User: The target is a cyclin-like domain-containing protein from Neoptera.

Target sequence: MNLLCCERITPDSNFGYRDPVIFEEDRVLDNLLQEEDITIPSCNYFENVQKELKPFMRKVVVSWMLEVCEEQKCENQIFPLAINYLDRFLCVCPIKSTQLQILGAACLLVSSKVRQCHALSVDLLCDYTENSITPNDLLDWEMLLLSKLSWRLTAITGYDVMDHMIHRLPWSRDDVALRSHSLSMIAFCCIELDWMRCKPSLLASASLVAGASGLKLAATSDLISRVCHLSGSDPDQVHWIVMQLERMIAESVEITLKVPVRTDSNLPPNKMAAAPGDKMAAEEVLPSSDQQPSTPTDVQEVHF

Starting minibinder sequence: MAEILDYIYDRNGRLIGAQVIYIEEDEDGEELTYYRVYRYSKEEDELYSILELDEGLTEDDLDIVFEIRR

Here is the predicted structure of the unmutated complex.
Amino acid sequence: MNLLCCERITPDSNFGYRDPVIFEEDRVLDNLLQEEDITIPSCNYFENVQKELKPFMRKVVVSWMLEVCEEQKCENQIFPLAINYLDRFLCVCPIKSTQLQILGAACLLVSSKVRQCHALSVDLLCDYTENSITPNDLLDWEMLLLSKLSWRLTAITGYDVMDHMIHRLPWSRDDVALRSHSLSMIAFCCIELDWMRCKPSLLASASLVAGASGLKLAATSDLISRVCHLSGSDPDQVHWIVMQLERMIAESVEITLKVPVRTDSNLPPNKMAAAPGDKMAAEEVLPSSDQQPSTPTDVQEVHF
Amino acid sequence: MAEILDYIYDRNGRLIGAQVIYIEEDEDGEELTYYRVYRYSKEEDELYSILELDEGLTEDDLDIVFEIRR
Repeated sequence: MNLLCCERITPDSNFGYRDPVIFEEDRVLDNLLQEEDITIPSCNYFENVQKELKPFMRKVVVSWMLEVCEEQKCENQIFPLAINYLDRFLCVCPIKSTQLQILGAACLLVSSKVRQCHALSVDLLCDYTENSITPNDLLDWEMLLLSKLSWRLTAITGYDVMDHMIHRLPWSRDDVALRSHSLSMIAFCCIELDWMRCKPSLLASASLVAGASGLKLAATSDLISRVCHLSGSDPDQVHWIVMQLERMIAESVEITLKVPVRTDSNLPPNKMAAAPGDKMAAEEVLPSSDQQPSTPTDVQEVHF
Repeated sequence: MAEILDYIYDRNGRLIGAQVIYIEEDEDGEELTYYRVYRYSKEEDELYSILELDEGLTEDDLDIVFEIRR
């Protein structure tokens, strides 16, 4: 006798295979969808609140925060939650460009404490800044962060919504791979300012579709239909974001240069080629003293 | 086409990054210009891209980027 039926023995009155855990998950997802708007960052703070910060500075600090989380093997919810804290803080409190990393560290500290996992220590975070930040300063910024967030620390992120949706998709046998790819999409959304104010459910939907599409689990239109049925998201919006994510992934695949990088013929020391082809322009005909007018430069390879 | 605009060094003279301009042709044949900022990885002994921008960063902006330490 197979115990599968017994493992699902508390079904509703209509079906023997309904599982109370599955119904509990349905209630959780519905609650997330109802409450997700509460902690969306309130403004585009680069346009009004922040006078010293530029968008590239956010991308650098957020990328550093992700690297810390990856090296420390933080639970998946810690990074997206920390980014929610960062963006909400920046909506209400102007800072100097030199304060952005300590704010990022404080966001990681608080996020790790809220989840009650392996909390990141103050000393560890200071070490990740090459000790440019003292423990006392970090603790002061932790308190400032909590104050500016009005202690609303349980935010709903795209990860939270994605995490509760993935079990309801027909591809659950590939859950590990799909979860990994979708998490990477969530991370891209956190890094790119474009998505800062999108609904968590919209980001989760697009991340799942992009992840599943990358794994070739089904046709994109079928993926969108199933995911949007669960989340209530607009299929056209999801499709558009998926197209953007796929473009961003192509552009942000680890692009490397061998040291050194060059673009002209007078750099003899190192001839190591640049990384992918977008670093190496097509060879151009040099308008040398021999044949000046045909092209402006002779670019052979990129080296340092 | 790619050309290095800036090399970034730490206080000990060690290379820590670079800014590179790229000039390419889009699908309509129009010139497309963009910039990448790279950070040096000791572990991999190579530069990896950390920013892609429509406009190059100034020296002051590059200093801010590389004040964020790893």

Reply: All structures and effects described here are a structural model's predictions, plausible but untested by experiment.

User: What happens on changing the binder's methionine 1 to phenylalanine, arginine 36 to tyrosine and arginine 70 to histidine?

Reply: Met1 has no lasting target contact, Arg36 rests on target Ile255, and Arg70 forms a salt bridge with target Glu67. The variant is predicted to weaken binding greatly. No reliable pose emerges, so although losing Arg70's charge may matter, no single edit can be blamed.

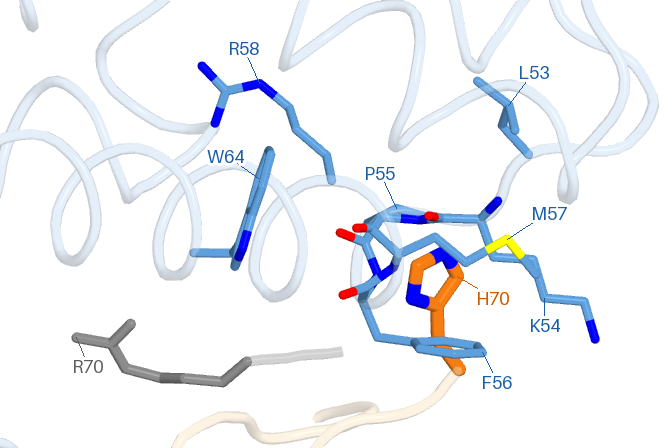
Arginine 70 to histidine is overlaid on the earlier pose, with the old side chain gray, the new one orange and target residues, including Phe56, Met57 and Trp64, blue. Each close-up shows one of several predicted models, with close polar atoms joined by dashes; a bond that most other predictions lack is treated as absent in the text.

User: What about leucine 51 to phenylalanine, glutamate 52 to methionine and isoleucine 68 to phenylalanine?

Reply: In the binder's fourth strand, Leu51 touches target Phe56, Lys59 and Val60, while Glu52 has no regular partner. Ile68, in the helix, meets target Val60, Val61, Trp64 and Gln101. These edits are predicted to diminish binding. Phe68 keeps the same neighbors and Met52 reaches target Glu251, but Phe51 loses target Phe56. The pose shifts, and binder Arg69 loses its backbone hydrogen bonds, suggesting that the larger rings fit less well.

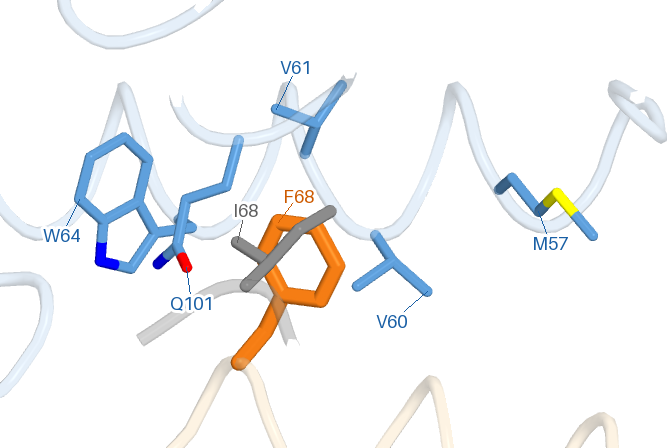
Isoleucine 68 to phenylalanine is shown with target Val60, Val61, Trp64 and Gln101.

User: And isoleucine 64 to valine?

Reply: Ile64 lies in the helix, against target Met57 and Ser97. This edit is predicted to strengthen binding, and the variant becomes the working design. Val64 keeps both contacts in a shifted pose. Removing one carbon may let the helix settle more comfortably, though the contacts alone do not explain the gain.

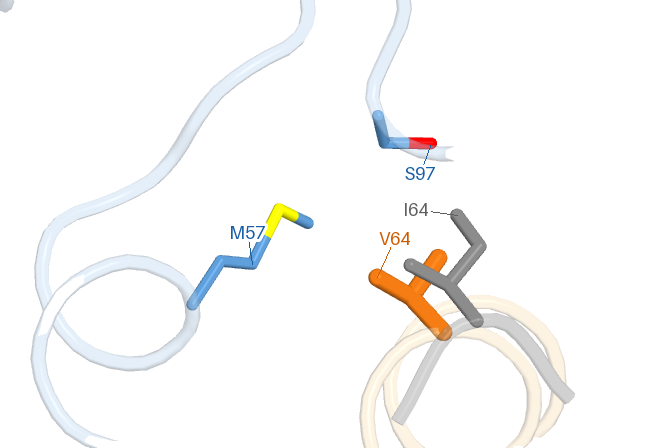
Isoleucine 64 to valine appears beside target Met57 and Ser97.

User: How about methionine 1 to phenylalanine, valine 64 to arginine and arginine 70 to aspartate?

Reply: Met1 still lacks a partner, Val64 meets target Met57 and Ser97, and Arg70 now only grazes target Trp64, Glu67 and Tyr128. The combination is predicted to diminish binding sharply, leaving no dependable pose. Arginine may be too large for valine's site, and aspartate could repel target Glu67, but neither effect is isolated.

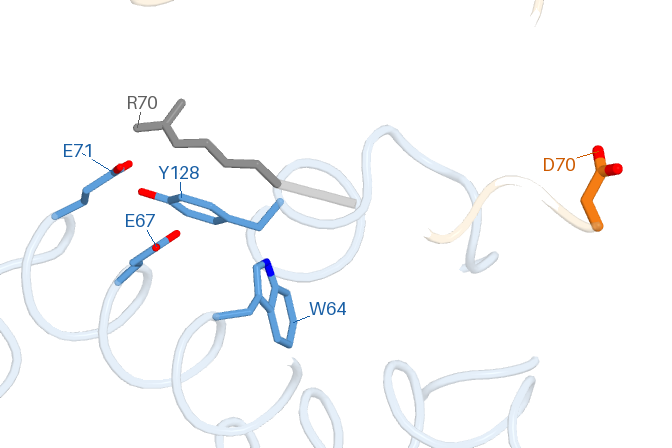
Arginine 70 to aspartate is overlaid on the earlier pose near target Trp64, Glu67, Glu71 and Tyr128.

User: What does valine 20 to tyrosine do?

Reply: Val20, in the second strand, just brushes target Leu257. Tyrosine here is predicted to weaken binding substantially. It finds no steady contact, and as the pose moves, binder Leu47 stops packing against target Leu257 and binder Arg69 loses its salt bridge to target Glu130. The bulky ring probably disturbs nearby packing.

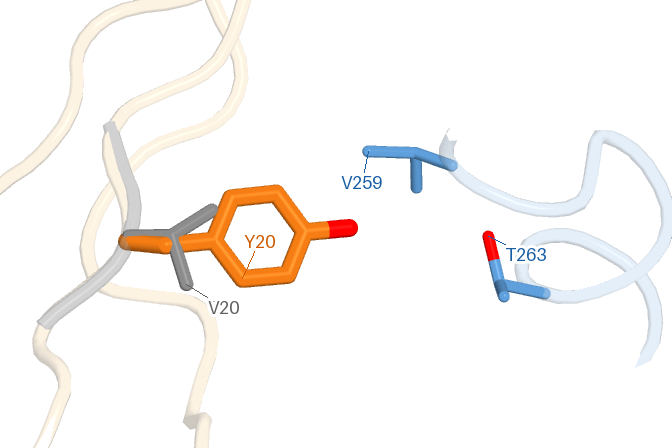
Valine 20 to tyrosine appears with target Val259 and Thr263, the old binder overlaid on the new pose.

User: And leucine 5 to phenylalanine?

Reply: Leu5 sits in the first strand without a consistent target contact. The edit is predicted to diminish binding severely, and the binder cannot be placed reliably. Contacts offer no explanation, though the ring might strain the binder's own fold.

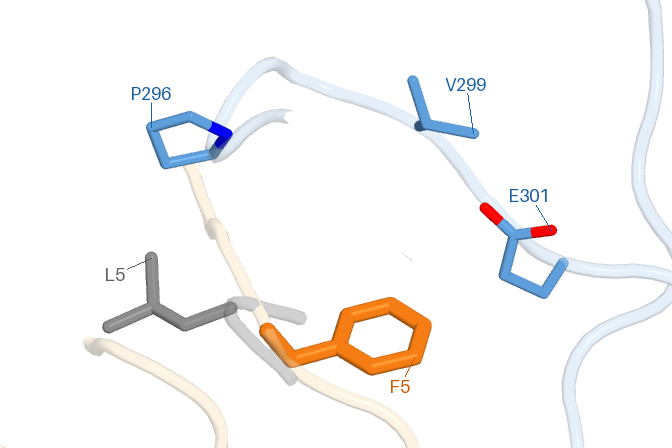
Leucine 5 to phenylalanine is overlaid on the earlier pose with target Pro296, Val299 and Glu301.

User: What about leucine 53 to methionine?

Reply: Leu53, in the fourth strand, lightly touches target Phe56. The variant is predicted to weaken binding greatly. The binder adopts a different pose, where Met53 has no stable partner. Perhaps branched leucine supports the local shape better than flexible methionine.

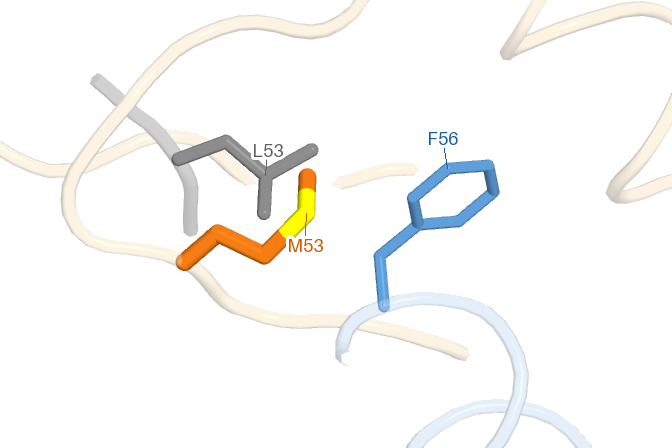
Leucine 53 to methionine is shown with target Phe56.

User: How does leucine 47 to valine fare?

Reply: Leu47, also in the fourth strand, lies against target Leu257 and Val259, and its backbone hydrogen-bonds to that of Leu257. Shortening it is predicted to diminish binding sharply. No trustworthy pose remains. Valine suits strands in general, but may lack the reach to support this pairing.

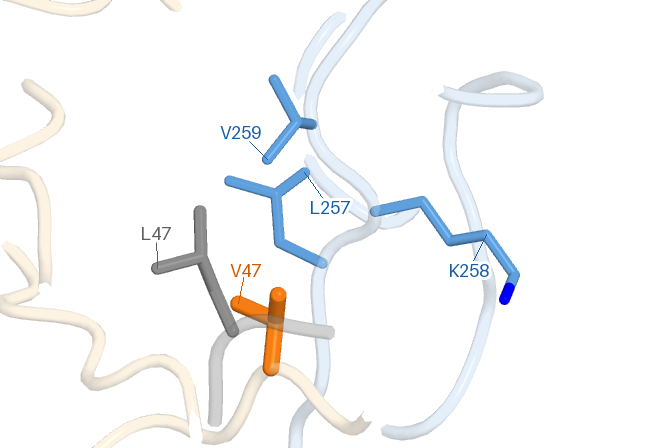
Leucine 47 to valine is overlaid on the earlier pose beside target Leu257, Lys258 and Val259.

User: What about alanine 2 to methionine, glutamate 46 to lysine and arginine 69 to methionine?

Reply: Ala2, in the first strand, has no steady contact, and Glu46, in the fourth, touches target Thr256. From the helix, Arg69 meets target Thr129, forms the salt bridge with Glu130, and hydrogen-bonds through its backbone to target Trp64 and Gln101. Together the edits are predicted to boost binding greatly, and all three enter the working design.

In the shifted pose, Met2 reaches target Leu257, Lys46 stays on Thr256, and Met69 trades the polar contacts for packing against target Val60 and Trp64. Binder Arg39 gains a salt bridge with target Glu67, and binder Tyr48 settles against target Glu254 and Thr256. Added nonpolar packing plausibly helps, but the credit belongs to the set.

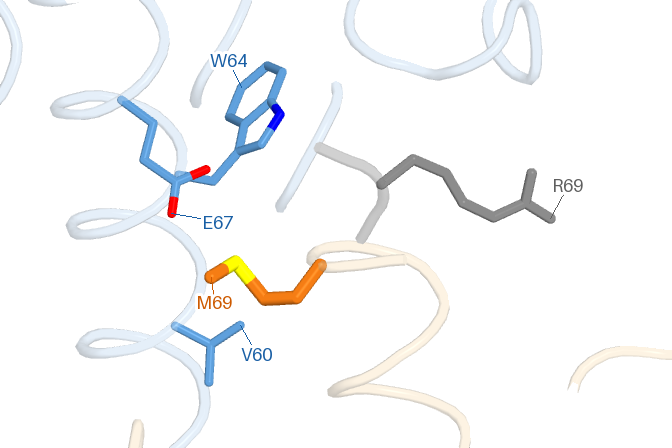
Arginine 69 to methionine appears with target Val60, Trp64 and Glu67, the old binder overlaid on the new pose.

User: And tyrosine 7 to alanine, tyrosine 38 to alanine and isoleucine 50 to glutamine?

Reply: All are strand residues: Tyr7 rests on target Pro260, Tyr38 meets target Leu257, and Ile50 grazes target Lys59. This variant is predicted to weaken binding severely and has no reliable pose. Removing two rings probably costs packing, both against the target and within the binder.

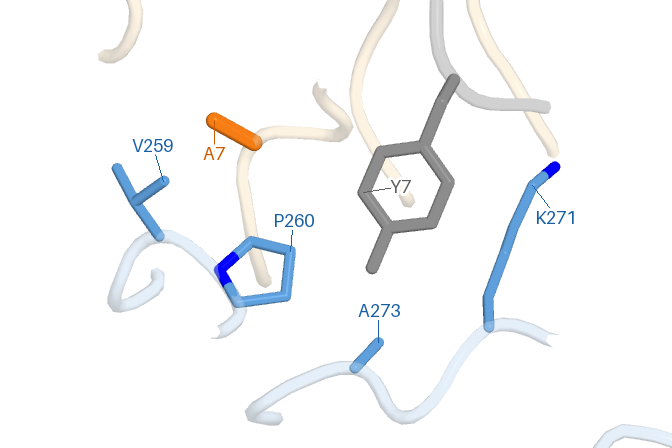
Tyrosine 7 to alanine is overlaid on the earlier pose near target Val259 and Pro260.

User: What comes of tyrosine 38 to phenylalanine, aspartate 45 to asparagine and lysine 46 to glutamate?

Reply: Tyr38 contacts target Leu257, Asp45 skims target Val259, and Lys46 touches target Thr256. Binding is predicted to stay about the same, so the working design stands. The pose shifts, with Phe38 spanning target Ile255, Thr256 and Leu257, while Asn45 and Glu46 make only faint contact. Neither the tyrosine hydroxyl nor the lysine charge seems essential, although opposing effects could cancel.

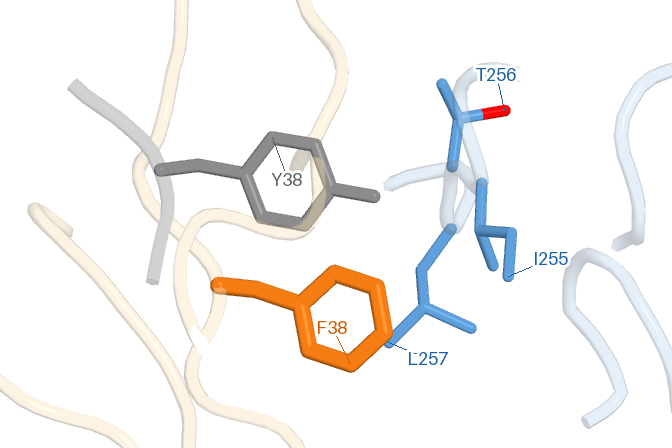
Tyrosine 38 to phenylalanine is shown with target Ile255, Thr256 and Leu257.

User: How about methionine 2 to tryptophan, leucine 51 to tyrosine and valine 64 to asparagine?

Reply: Met2 touches target Leu257, Leu51 covers target Phe56, Lys59 and Val60, and Val64 meets target Met57 and Ser97. These edits are predicted to diminish binding greatly. Without a dependable pose, crowding by the rings and a poorly accommodated polar asparagine are only possible causes.

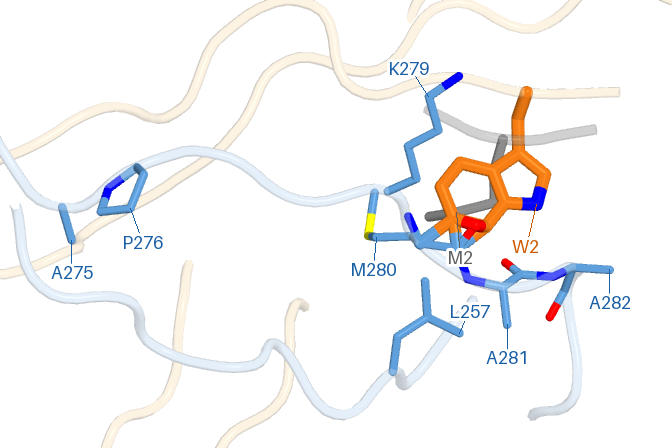
Methionine 2 to tryptophan appears with target residues including Leu257, Lys279 and Met280.

User: And tyrosine 9 to isoleucine?

Reply: Tyr9, in the first strand, lies against target Arg262. Replacing it is predicted to weaken binding sharply, and the binder's placement becomes uncertain. A flat aromatic ring may offer arginine a surface that isoleucine cannot.

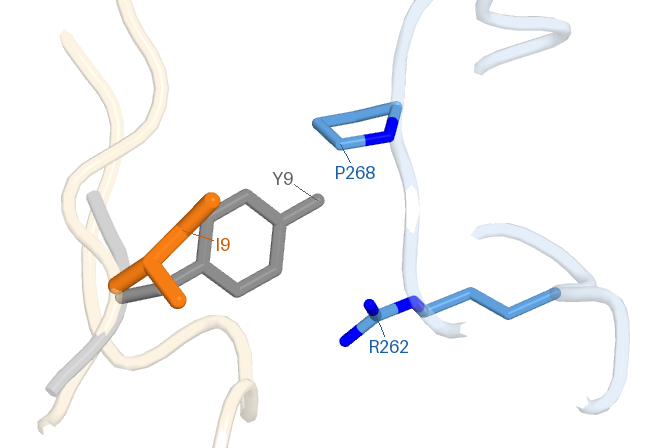
Tyrosine 9 to isoleucine is overlaid on the earlier pose with target Arg262 and Pro268.

User: What about aspartate 45 to phenylalanine, aspartate 61 to glutamine and arginine 70 to tyrosine?

Reply: Asp45 and Arg70 only brush target Val259 and Glu130, respectively. Asp61, in the helix, forms a salt bridge with target Lys54 and touches target Phe56. The variant is predicted to diminish binding substantially. Phe45 has no steady contact, Tyr70 stays marginal, and Gln61 keeps Phe56 but loses the salt bridge. In the shifted pose, binder Ser49 also loses its backbone hydrogen bond to target Ile255. Either loss could contribute.

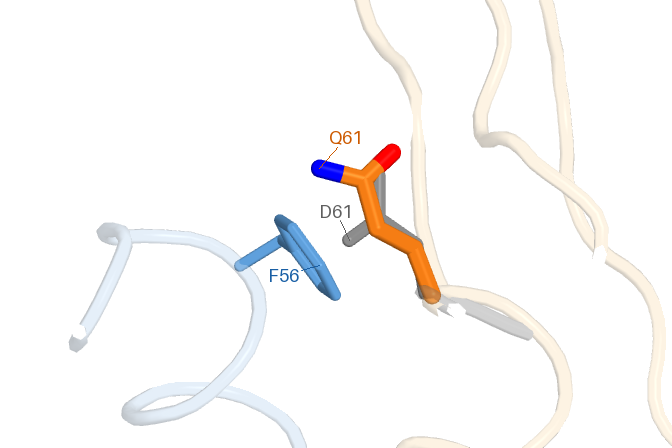
Aspartate 61 to glutamine appears with target Phe56, the old binder overlaid on the new pose.

User: What does aspartate 61 to leucine do alone?

Reply: Asp61 pairs with target Lys54 and rests on target Phe56. This edit is predicted to weaken binding greatly. Leu61 retains only Phe56, and binder Ile68 slips from target Trp64 and Gln101 toward Met57. Binder Glu52 also nears the like-charged target Glu251. Both replacements at position 61 remove the salt bridge, suggesting that it helps position the helix.

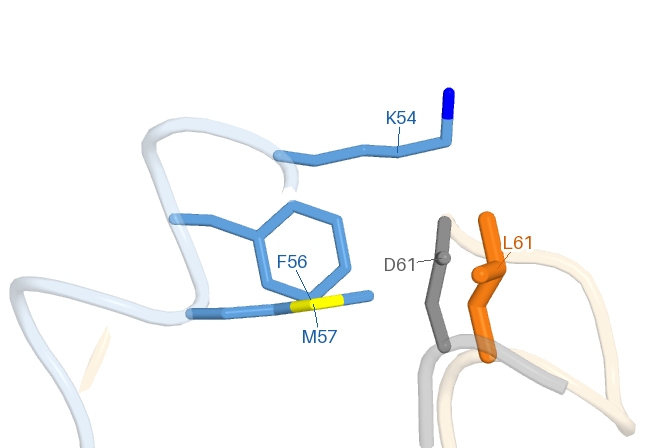
Aspartate 61 to leucine is shown with target Lys54, Phe56 and Met57.

User: And isoleucine 4 to leucine, tyrosine 22 to phenylalanine and tyrosine 48 to isoleucine?

Reply: Of these strand residues, only Tyr48 has steady contacts, with target Glu254 and Thr256. The combination is predicted to diminish binding severely. None of the new residues holds a target contact, the pose moves, and binder Ser49 loses its backbone bond to target Ile255. Tyr48 may steady the strand pairing, though the other edits could affect the fold.

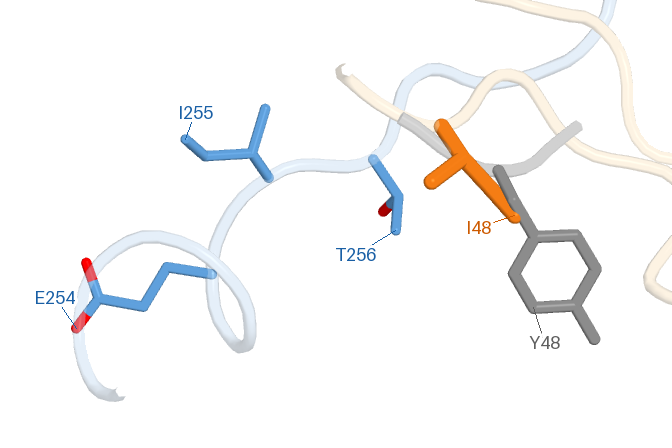
Tyrosine 48 to isoleucine appears beside target Glu254, Ile255 and Thr256.

User: Which design is best overall?

Reply: It is the working design carrying alanine 2 to methionine, glutamate 46 to lysine, isoleucine 64 to valine and arginine 69 to methionine. Together these are predicted to strengthen binding greatly over the start, with a confidently modelled interface.

Final sequence: MMEILDYIYDRNGRLIGAQVIYIEEDEDGEELTYYRVYRYSKEEDKLYSILELDEGLTEDDLDVVFEIMR

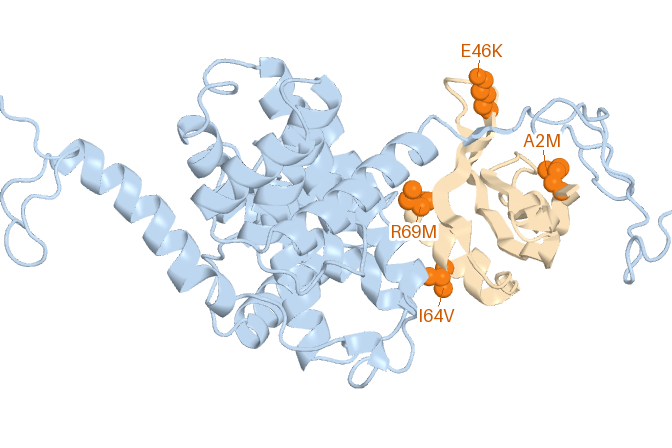
The whole final complex shows the target in pale blue and the binder in pale orange, with side chains that differ from the start as orange spheres.

User: What does this target want from a binder?

Reply: The predictions favor a binder that grips two surfaces. One is the target strand from Ile255 to Leu257, which pairs with the backbone of binder Leu47 and Ser49. Leucine is preferred to valine at position 47, and binder Met2, Tyr48 and an aromatic ring at 38 surround the pairing. Further along, binder Tyr7 and Tyr9 meet target Pro260 and Arg262, with the clearer evidence for Tyr9.

The other is the target helix from Phe56 to Trp64. Here the predictions favor nonpolar, nonaromatic side chains: binder Leu51, Leu57, Val64, Val65, Ile68 and Met69. Salt bridges flank this patch, from binder Asp61 to target Lys54 and from binder Arg39 to target Glu67, though no edit probes Arg39.

The predictions disfavor losing the negative charge at binder position 61, adding rings at 5 or 20, and placing methionine at 53, even though those last three positions hardly meet the target. Rings at 51 or 68 and polar residues at 64 also look unfavorable, but that evidence comes only from combined edits.